The surface our binder covered was a patch of loops and strand edges. At its heart ran a short stretch of proline, histidine and phenylalanine, with greasy side chains beside it and arginines and acids around the rim. It belongs to a MobB (molybdopterin-guanine dinucleotide biosynthesis protein B) domain-containing protein from Bacteroidota. The binder was a small bundle of helices. Nothing here was measured at the bench: the structures and the binding outcomes alike are computed predictions.

The target's sequence: MKIPAENKTIQIPHLLLIAGNGRNVGKTTLACKIIARFANKTEVIGLKITPHFHPVNEADVVFKTDNFVIVNERQISSKDSSLMLQAGAKKVFFVMAQREVFYEAVEKLLQLLPDNLIVCESGGLHDWVTPGLFFMVKRTGEDIVKTDLLTHYPIIVNNDGQNFDFNINRLDFCDRQIIIKN

The starting binder, our first current lead: QLDLSPDEQYELLYGGEPNDDETDEAMIRRFAERQGASPEEEAELAAMPAYDRFLAMYAWALSAAQ

### Trial 1: positions 2 and 24

The replacements were Leu2→Phe/Asp24→Thr. Leu2, near the binder's start, rested on the target's Pro55. Asp24, on helix 2, hydrogen-bonded to the target's Gln98 but sat close to Glu100, another acid. With both replacements in place, the binder was predicted to outbind the current lead by a wide margin. Phe2 made no steady contact, while Thr24 hydrogen-bonded to Glu100 through both backbone and side chain. Relief from the clash of like charges may have helped, though the two changes came together. Both were carried forward.

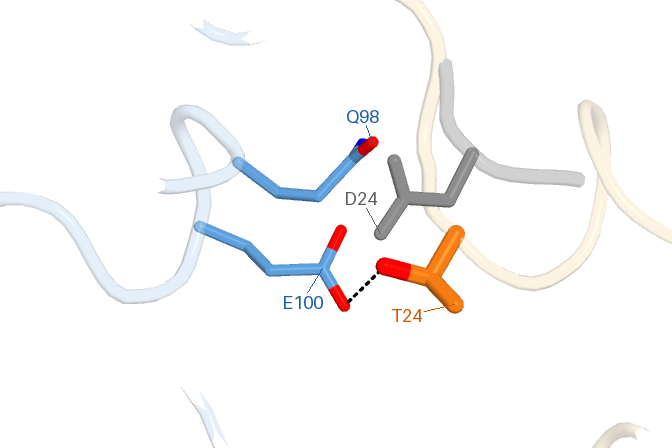
Asp24→Thr in close-up, with the old side chain in gray, the new one in orange and the target's Gln98 and Glu100 in blue. Here and below, any dashes link polar atoms that lie close in one sampled model; some don't hold up in repeat predictions, and the text doesn't count them.

### Trial 2: positions 7, 24, 42 and 64

Next came Asp7→Glu/Thr24→Asp/Glu42→Gln/Ala64→Leu. Asp7, on helix 1, held a salt bridge with the target's Arg23, and Thr24 held Glu100. Glu42 and Ala64 had no steady contact. The prediction for this binder was that the four replacements made it bind the target far worse. Glu7 kept the Arg23 salt bridge, and positions 42 and 64 stayed idle. Asp24 went back to Gln98 and gave up Glu100, so the returning acid is a plausible culprit, but not an isolated one. The lead stood.

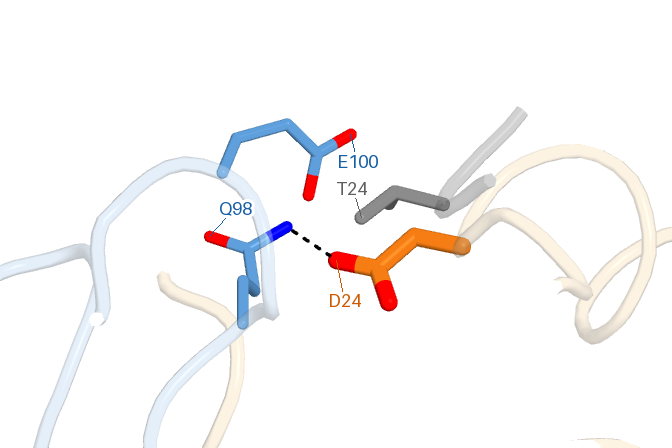
Thr24→Asp in close-up, with the target's Gln98 and Glu100.

### Trial 3: position 51

Tyr51→Arg was a single replacement on helix 4. Tyr51 lay against the target's Phe53, Val56, Lys64, Val69 and Met96, and its side chain hydrogen-bonded to the backbone of Val56. Carrying Arg51, the binder formed a predicted interaction far weaker than that of the current lead. The model gave no reliable placement for the new residue, so there were no contacts to read. A likely reason is that a positive charge suited neither the greasy neighbors nor Lys64. The lead was unchanged.

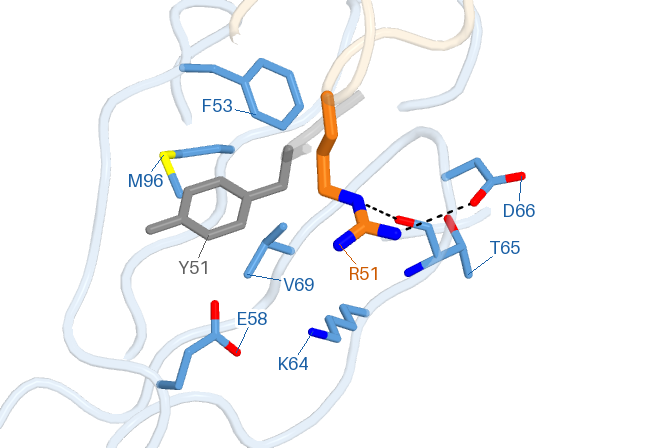
Tyr51→Arg in close-up, with the target's Phe53, Glu58, Lys64, Thr65, Asp66, Val69 and Met96.

### Trial 4: positions 7, 27, 54 and 58

This trial combined Asp7→Phe/Met27→Arg/Phe54→Gln/Tyr58→Trp. Asp7 paired with the target's Arg23, and Met27, on helix 2, touched Gln98. On helix 4, Phe54 covered Phe53, His54 and Pro55, while Tyr58 leaned on Pro55. With all four, the binder was expected to bind the target far less avidly. The predicted pose was too uncertain to interpret. Losing the acid at 7 and the aromatic ring at 54 may both have hurt, but the trial can't separate them. The lead stayed.

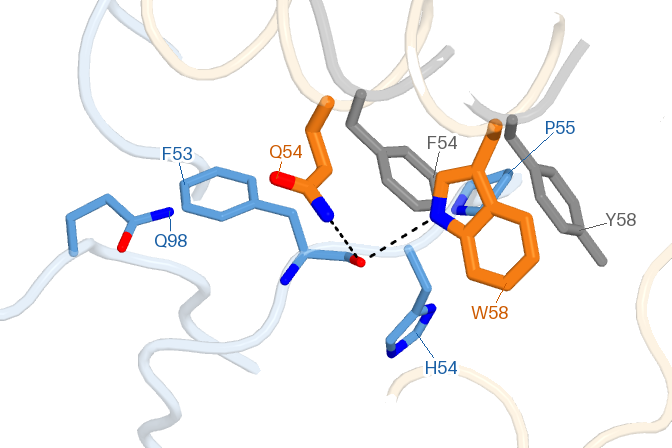
Phe54→Gln and Tyr58→Trp in close-up, with the target's Phe53, His54, Pro55 and Gln98.

### Trial 5: positions 10, 20, 22 and 27

Here the set was Tyr10→Val/Asp20→Pro/Glu22→Leu/Met27→Tyr. Tyr10, on helix 1, lay on the target's His52. Asp20, in the loop before helix 2, touched Pro51, hydrogen-bonded to His52 and paired with Arg99. Glu22 gave a backbone hydrogen bond to Gln98, and Met27 touched that same glutamine. With these in place, the binder was predicted to underperform the current lead badly. Val10 only grazed His52, Leu22 reached nothing steadily, and Tyr27 kept Gln98. Pro20 still touched Pro51 and Arg99, but without a charge it could not form the salt bridge, which may be part of the loss. We kept the lead.

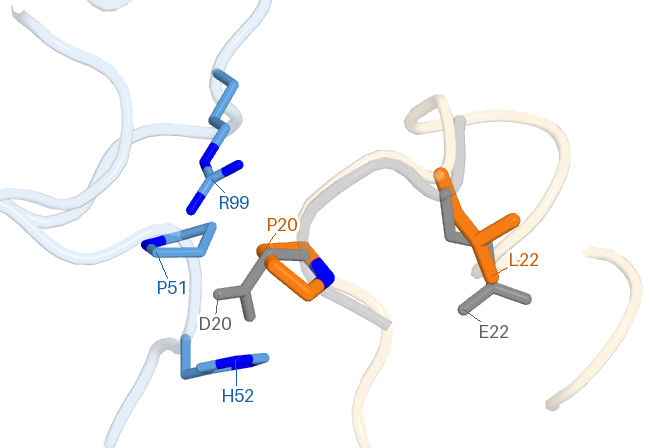
Asp20→Pro and Glu22→Leu in close-up, with the target's Pro51, His52 and Arg99.

### Trial 6: positions 20 and 50

Asp20→Glu/Ala50→Ile came next. Asp20 had the contacts just described. Ala50, at the start of helix 4, touched the target's Phe53 and Asn67 and shared a backbone-to-backbone hydrogen bond with Asp66. The prediction for this pair was that it made the binder bind the target far worse. Ile50 kept its old contacts and added Asp66 and Gln98, yet Glu20 lost all steady contact, and the neighboring Asp21 lost its salt bridge with Arg99. Glutamate has aspartate's charge but greater length, so size may matter in this loop; the bulk at 50 could equally be to blame. The lead held.

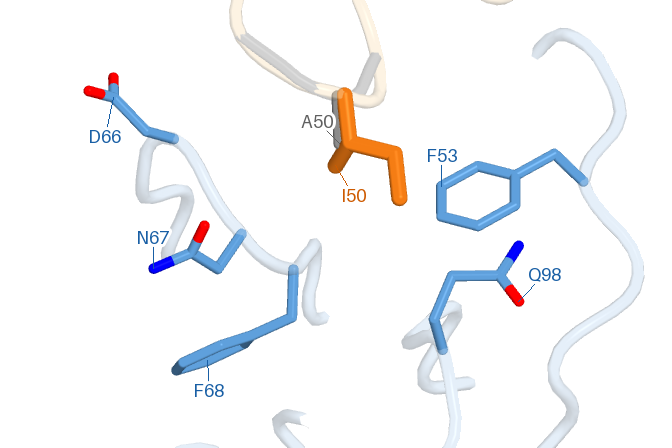
Ala50→Ile in close-up, with the target's Phe53, Asp66, Asn67, Phe68 and Gln98.

### Trial 7: positions 10 and 54

The pair was Tyr10→Leu/Phe54→Tyr. Tyr10 lay on the target's His52, and Phe54 covered Phe53, His54 and Pro55. Carrying both, the binder formed a predicted interaction much weaker than that of the current lead. Again no trustworthy pose emerged. Leu10 lacks an aromatic ring to set against His52, and Tyr54 brings a polar hydroxyl to a mostly greasy spot; either might have contributed. Neither was adopted.

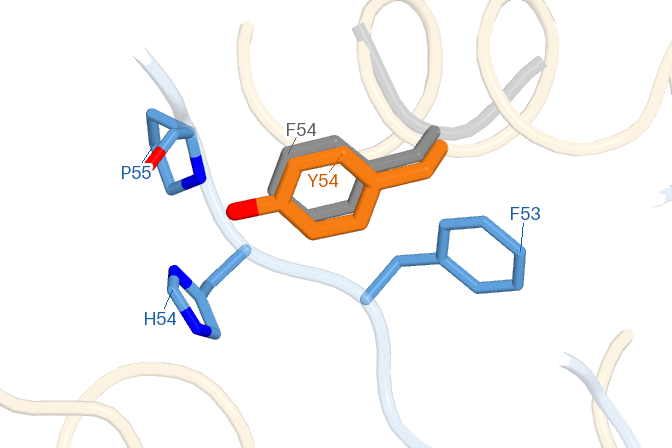
Phe54→Tyr in close-up, with the target's Phe53, His54 and Pro55.

### Trial 8: position 22

Glu22→Gln stood alone. Glu22's one steady contact was the hydrogen bond from its backbone to the target's Gln98. With Gln22, the binder was expected to bind the target about as well as before. The new residue made only glancing contact with Gln98 and Glu100, and the backbone bond was gone. Since the glutamate side chain had no steady partner, swapping it probably cost little. The lead was not replaced.

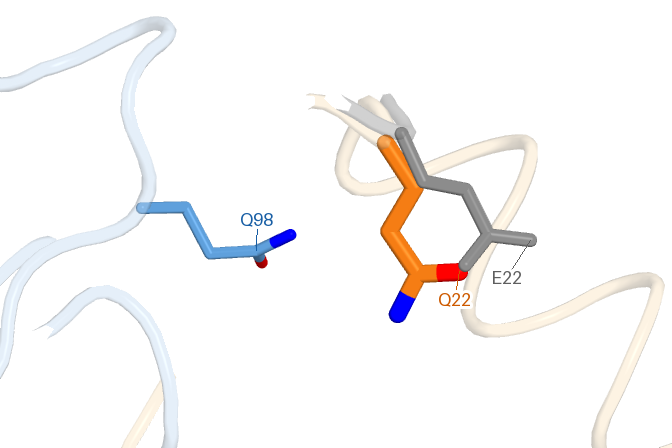
Glu22→Gln in close-up, with the target's Gln98.

### Trial 9: position 27

Met27→Lys was another single replacement. Met27, on helix 2, simply rested against the target's Gln98. With Lys27 in place, the binder was predicted to outbind the current lead clearly. Lysine stayed against Gln98 and also hydrogen-bonded to it, to His52 and to the backbone of Pro51. A polar, charged side chain probably suited these partners better than methionine, which had no such bonds to offer. Lys27 joined the lead.

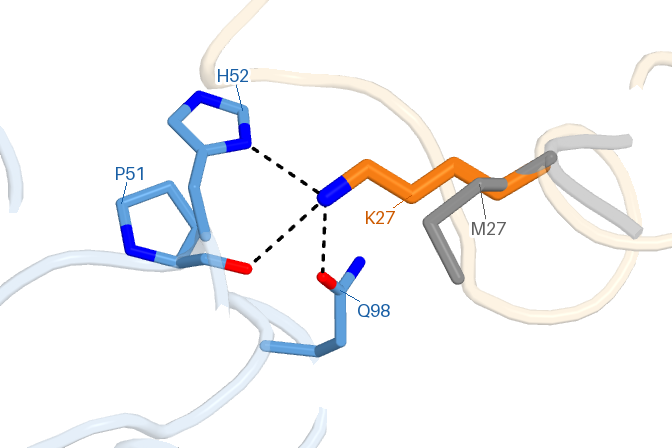
Met27→Lys in close-up, with the target's Pro51, His52 and Gln98.

### Trial 10: positions 6, 7, 56 and 60

This set was Pro6→Glu/Asp7→Glu/Ala56→Lys/Trp60→Arg. Asp7 paired with the target's Arg23; Pro6, Ala56 and Trp60 had no steady contact. The prediction was that the four replacements made the binder bind the target clearly better. Glu7 kept the Arg23 salt bridge. Glu6 formed a second one, hydrogen-bonded to Thr50 and His54, and lay against His52 and His54. Lys56 and Arg60 still touched nothing. The extra acid facing Arg23 is the likeliest source of the gain, though the trial doesn't isolate it. All four were carried forward.

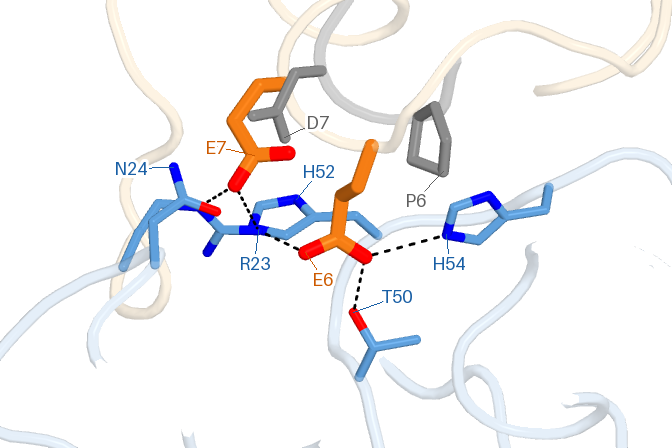
Pro6→Glu and Asp7→Glu in close-up, with the target's Arg23, Asn24, Thr50, His52 and His54.

### Trial 11: position 19

Asn19→His changed a loop residue that scarcely brushed the target's His52. Carrying His19, the binder formed a predicted interaction plainly weaker than that of the current lead. His19 made the same slight contact, so the difference lay elsewhere: Glu6 lost its salt bridge with Arg23, and the binder's Glu17 took one up. That exchange may have been a poor one, but His19's own contacts don't explain it. The lead stood.

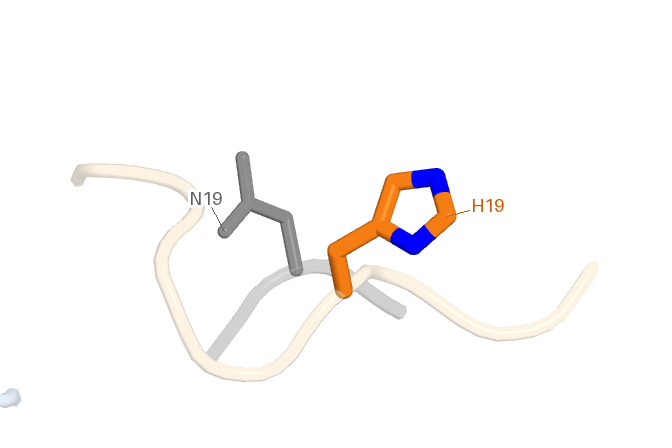
Asn19→His in close-up, with no target residue near enough to be drawn.

### Trial 12: position 6

Glu6→Tyr tested helix 1 by itself. Glu6 paired with the target's Arg23, hydrogen-bonded to Thr50 and His54, and lay against His52 and His54. With Tyr6, the binder was expected to bind the target far less avidly. Tyrosine touched and hydrogen-bonded to His52 only. Being uncharged, it could not replace the salt bridge, which is probably much of the reason. Glu6 remained.

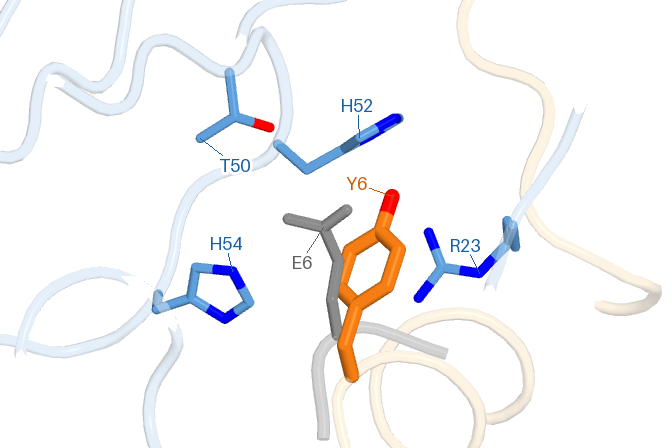
Glu6→Tyr in close-up, with the target's Arg23, Thr50, His52 and His54.

### Trial 13: positions 9, 10, 21 and 54

Then came Gln9→Arg/Tyr10→Ala/Asp21→Glu/Phe54→Met. Gln9 hydrogen-bonded to the backbone of the target's Phe53, Tyr10 lay on His52, Asp21 paired with Arg99, and Phe54 covered Phe53, His54 and Pro55. With all four in place, the binder was predicted to fall far short of the current lead. Met54 kept its three neighbors. Arg9 moved to His54, Ala10 touched nothing steadily, and Glu21 ended near Asp148, a like charge. Those lost contacts may add up, but no single one can be blamed. The lead held.

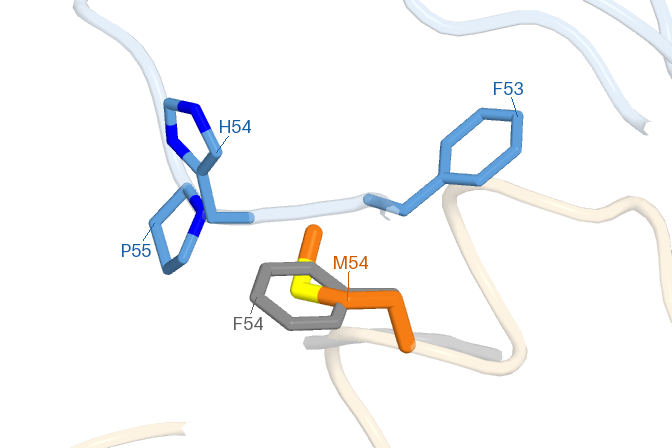
Phe54→Met in close-up, with the target's Phe53, His54 and Pro55.

### Trial 14: positions 27 and 51

Lys27→Ala/Tyr51→His followed. Lys27 hydrogen-bonded to the target's His52, Gln98 and the backbone of Pro51. Tyr51 filled the greasy site of Phe53, Val56, Val69 and Met96. The prediction was that this pair made the binder bind the target far worse. Ala27 reached nothing. His51 kept Phe53 and Val69 and bonded to the backbone of His54, but lost Val56 and Met96. Both new side chains are smaller, which probably left contacts unmade. Neither was kept.

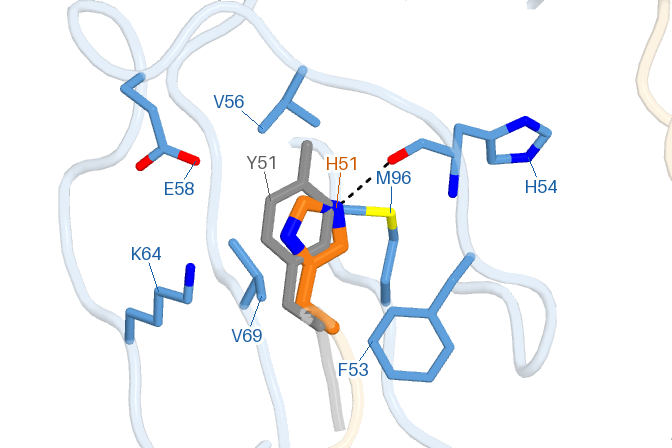
Tyr51→His in close-up, with the target's Phe53, His54, Val56, Glu58, Lys64, Val69 and Met96.

### Trial 15: position 27

Lys27→Arg revisited that position alone, with the lysine's contacts as just described. Carrying Arg27, the binder formed a predicted interaction about equal to that of the current lead. Arginine kept its hydrogen bonds to His52 and the backbone of Pro51 and still lay against Gln98, though it lost the bond to that residue. Sharing lysine's positive charge, it probably did much the same job. Lys27 stayed in the lead.

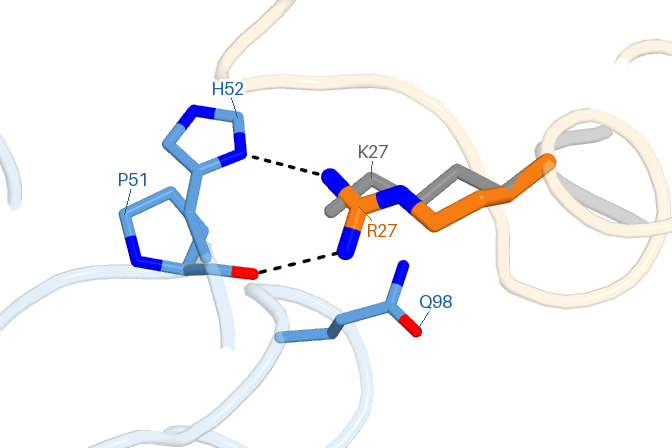
Lys27→Arg in close-up, with the target's Pro51, His52 and Gln98.

### Trial 16: position 54

Phe54→Asp was a lone replacement in helix 4, where Phe54 covered the target's Phe53, His54 and Pro55. With Asp54, the binder was expected to bind the target far less avidly. Aspartate touched only Phe53. A small, charged side chain was probably a poor substitute for a large greasy ring. The lead was unchanged.

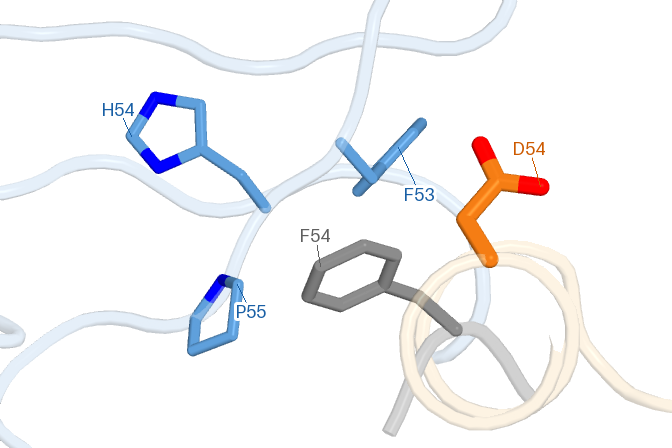
Phe54→Asp in close-up, with the target's Phe53, His54 and Pro55.

### Trial 17: position 54

Phe54→His tried the same site, and the same three contacts, with another ring. With His54 in place, the binder was predicted to underperform the current lead by a wide margin. Histidine hydrogen-bonded to the backbone of Phe53 and touched Phe53 and His54, but lost Pro55. It is aromatic, yet smaller and more polar than phenylalanine, which may be why the new bond did not compensate. Phe54 stayed.

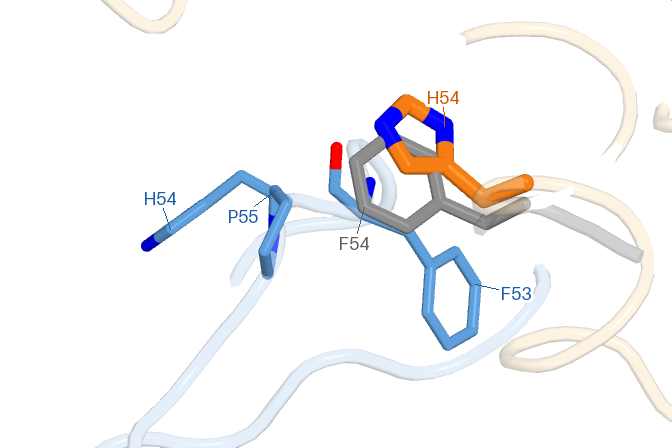
Phe54→His in close-up, with the target's Phe53, His54 and Pro55.

### Trial 18: position 49

Pro49→Val altered the residue just before helix 4, which rested on the target's Asp66. The prediction was that Val49 made the binder bind the target far worse. No dependable pose came with it, so the contacts offer no explanation. Pro49 was retained.

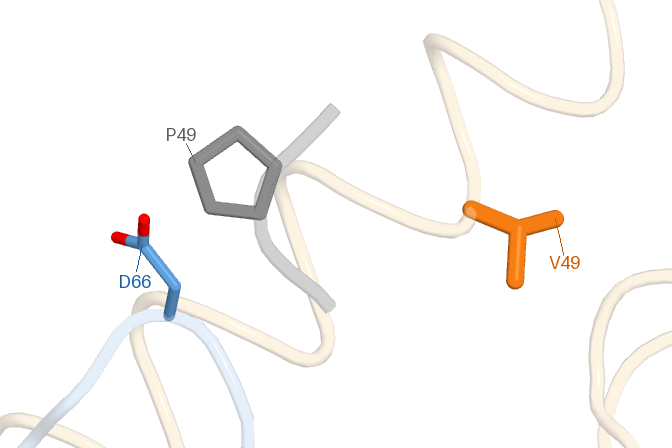
Pro49→Val in close-up, with the variant laid onto the earlier design's pose and the target's Asp66 drawn.

### Where the design ended

The overall best was the lead from trial 10, predicted to bind far better than the starting design. It carried Leu2→Phe, Pro6→Glu, Asp7→Glu, Asp24→Thr, Met27→Lys, Ala56→Lys and Trp60→Arg.

The final binder: QFDLSEEEQYELLYGGEPNDDETTEAKIRRFAERQGASPEEEAELAAMPAYDRFLKMYARALSAAQ

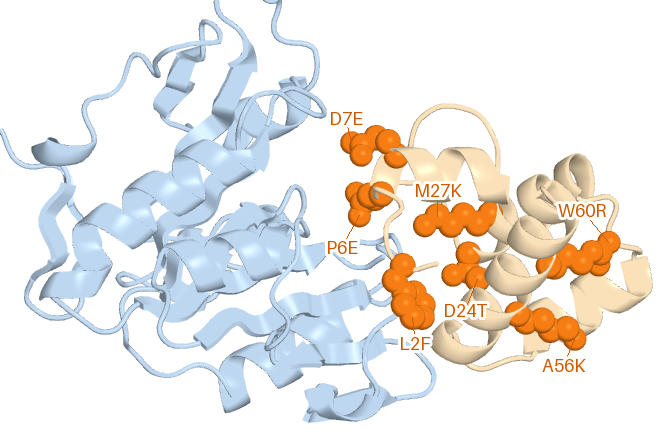
The whole final complex, with the target in pale blue, the binder in pale orange and the side chains that differ from the start as orange spheres.

### What this target wants from a binder

The predictions favored large aromatic side chains on helix 4, facing the target's greasy center. Tyr51 and Phe54 carried that contact. Arginine at 51 did badly alone, as did aspartate and histidine at 54, and no other substitute there appeared in a winning set.

Around the rim, they favored matched charge. Glutamate at 6 met Arg23, and tyrosine could not stand in for it. At 7, either acid kept the Arg23 salt bridge. Asp20 looked worth keeping near Arg99, and Tyr10 against His52, though both were changed only in company.

At 27, a long, positively charged side chain suited Pro51, His52 and Gln98; lysine beat methionine, and arginine matched it. At 24, near Glu100, threonine looked safer than an acid, with the doubt that other changes always came along. Pro49 seemed best left alone, for reasons the contacts don't show, while position 22 tolerated glutamine.

What to avoid, then, is charge or lost bulk at the greasy center, an acid beside Glu100, and any change that leaves Arg23 without its partner at position 6.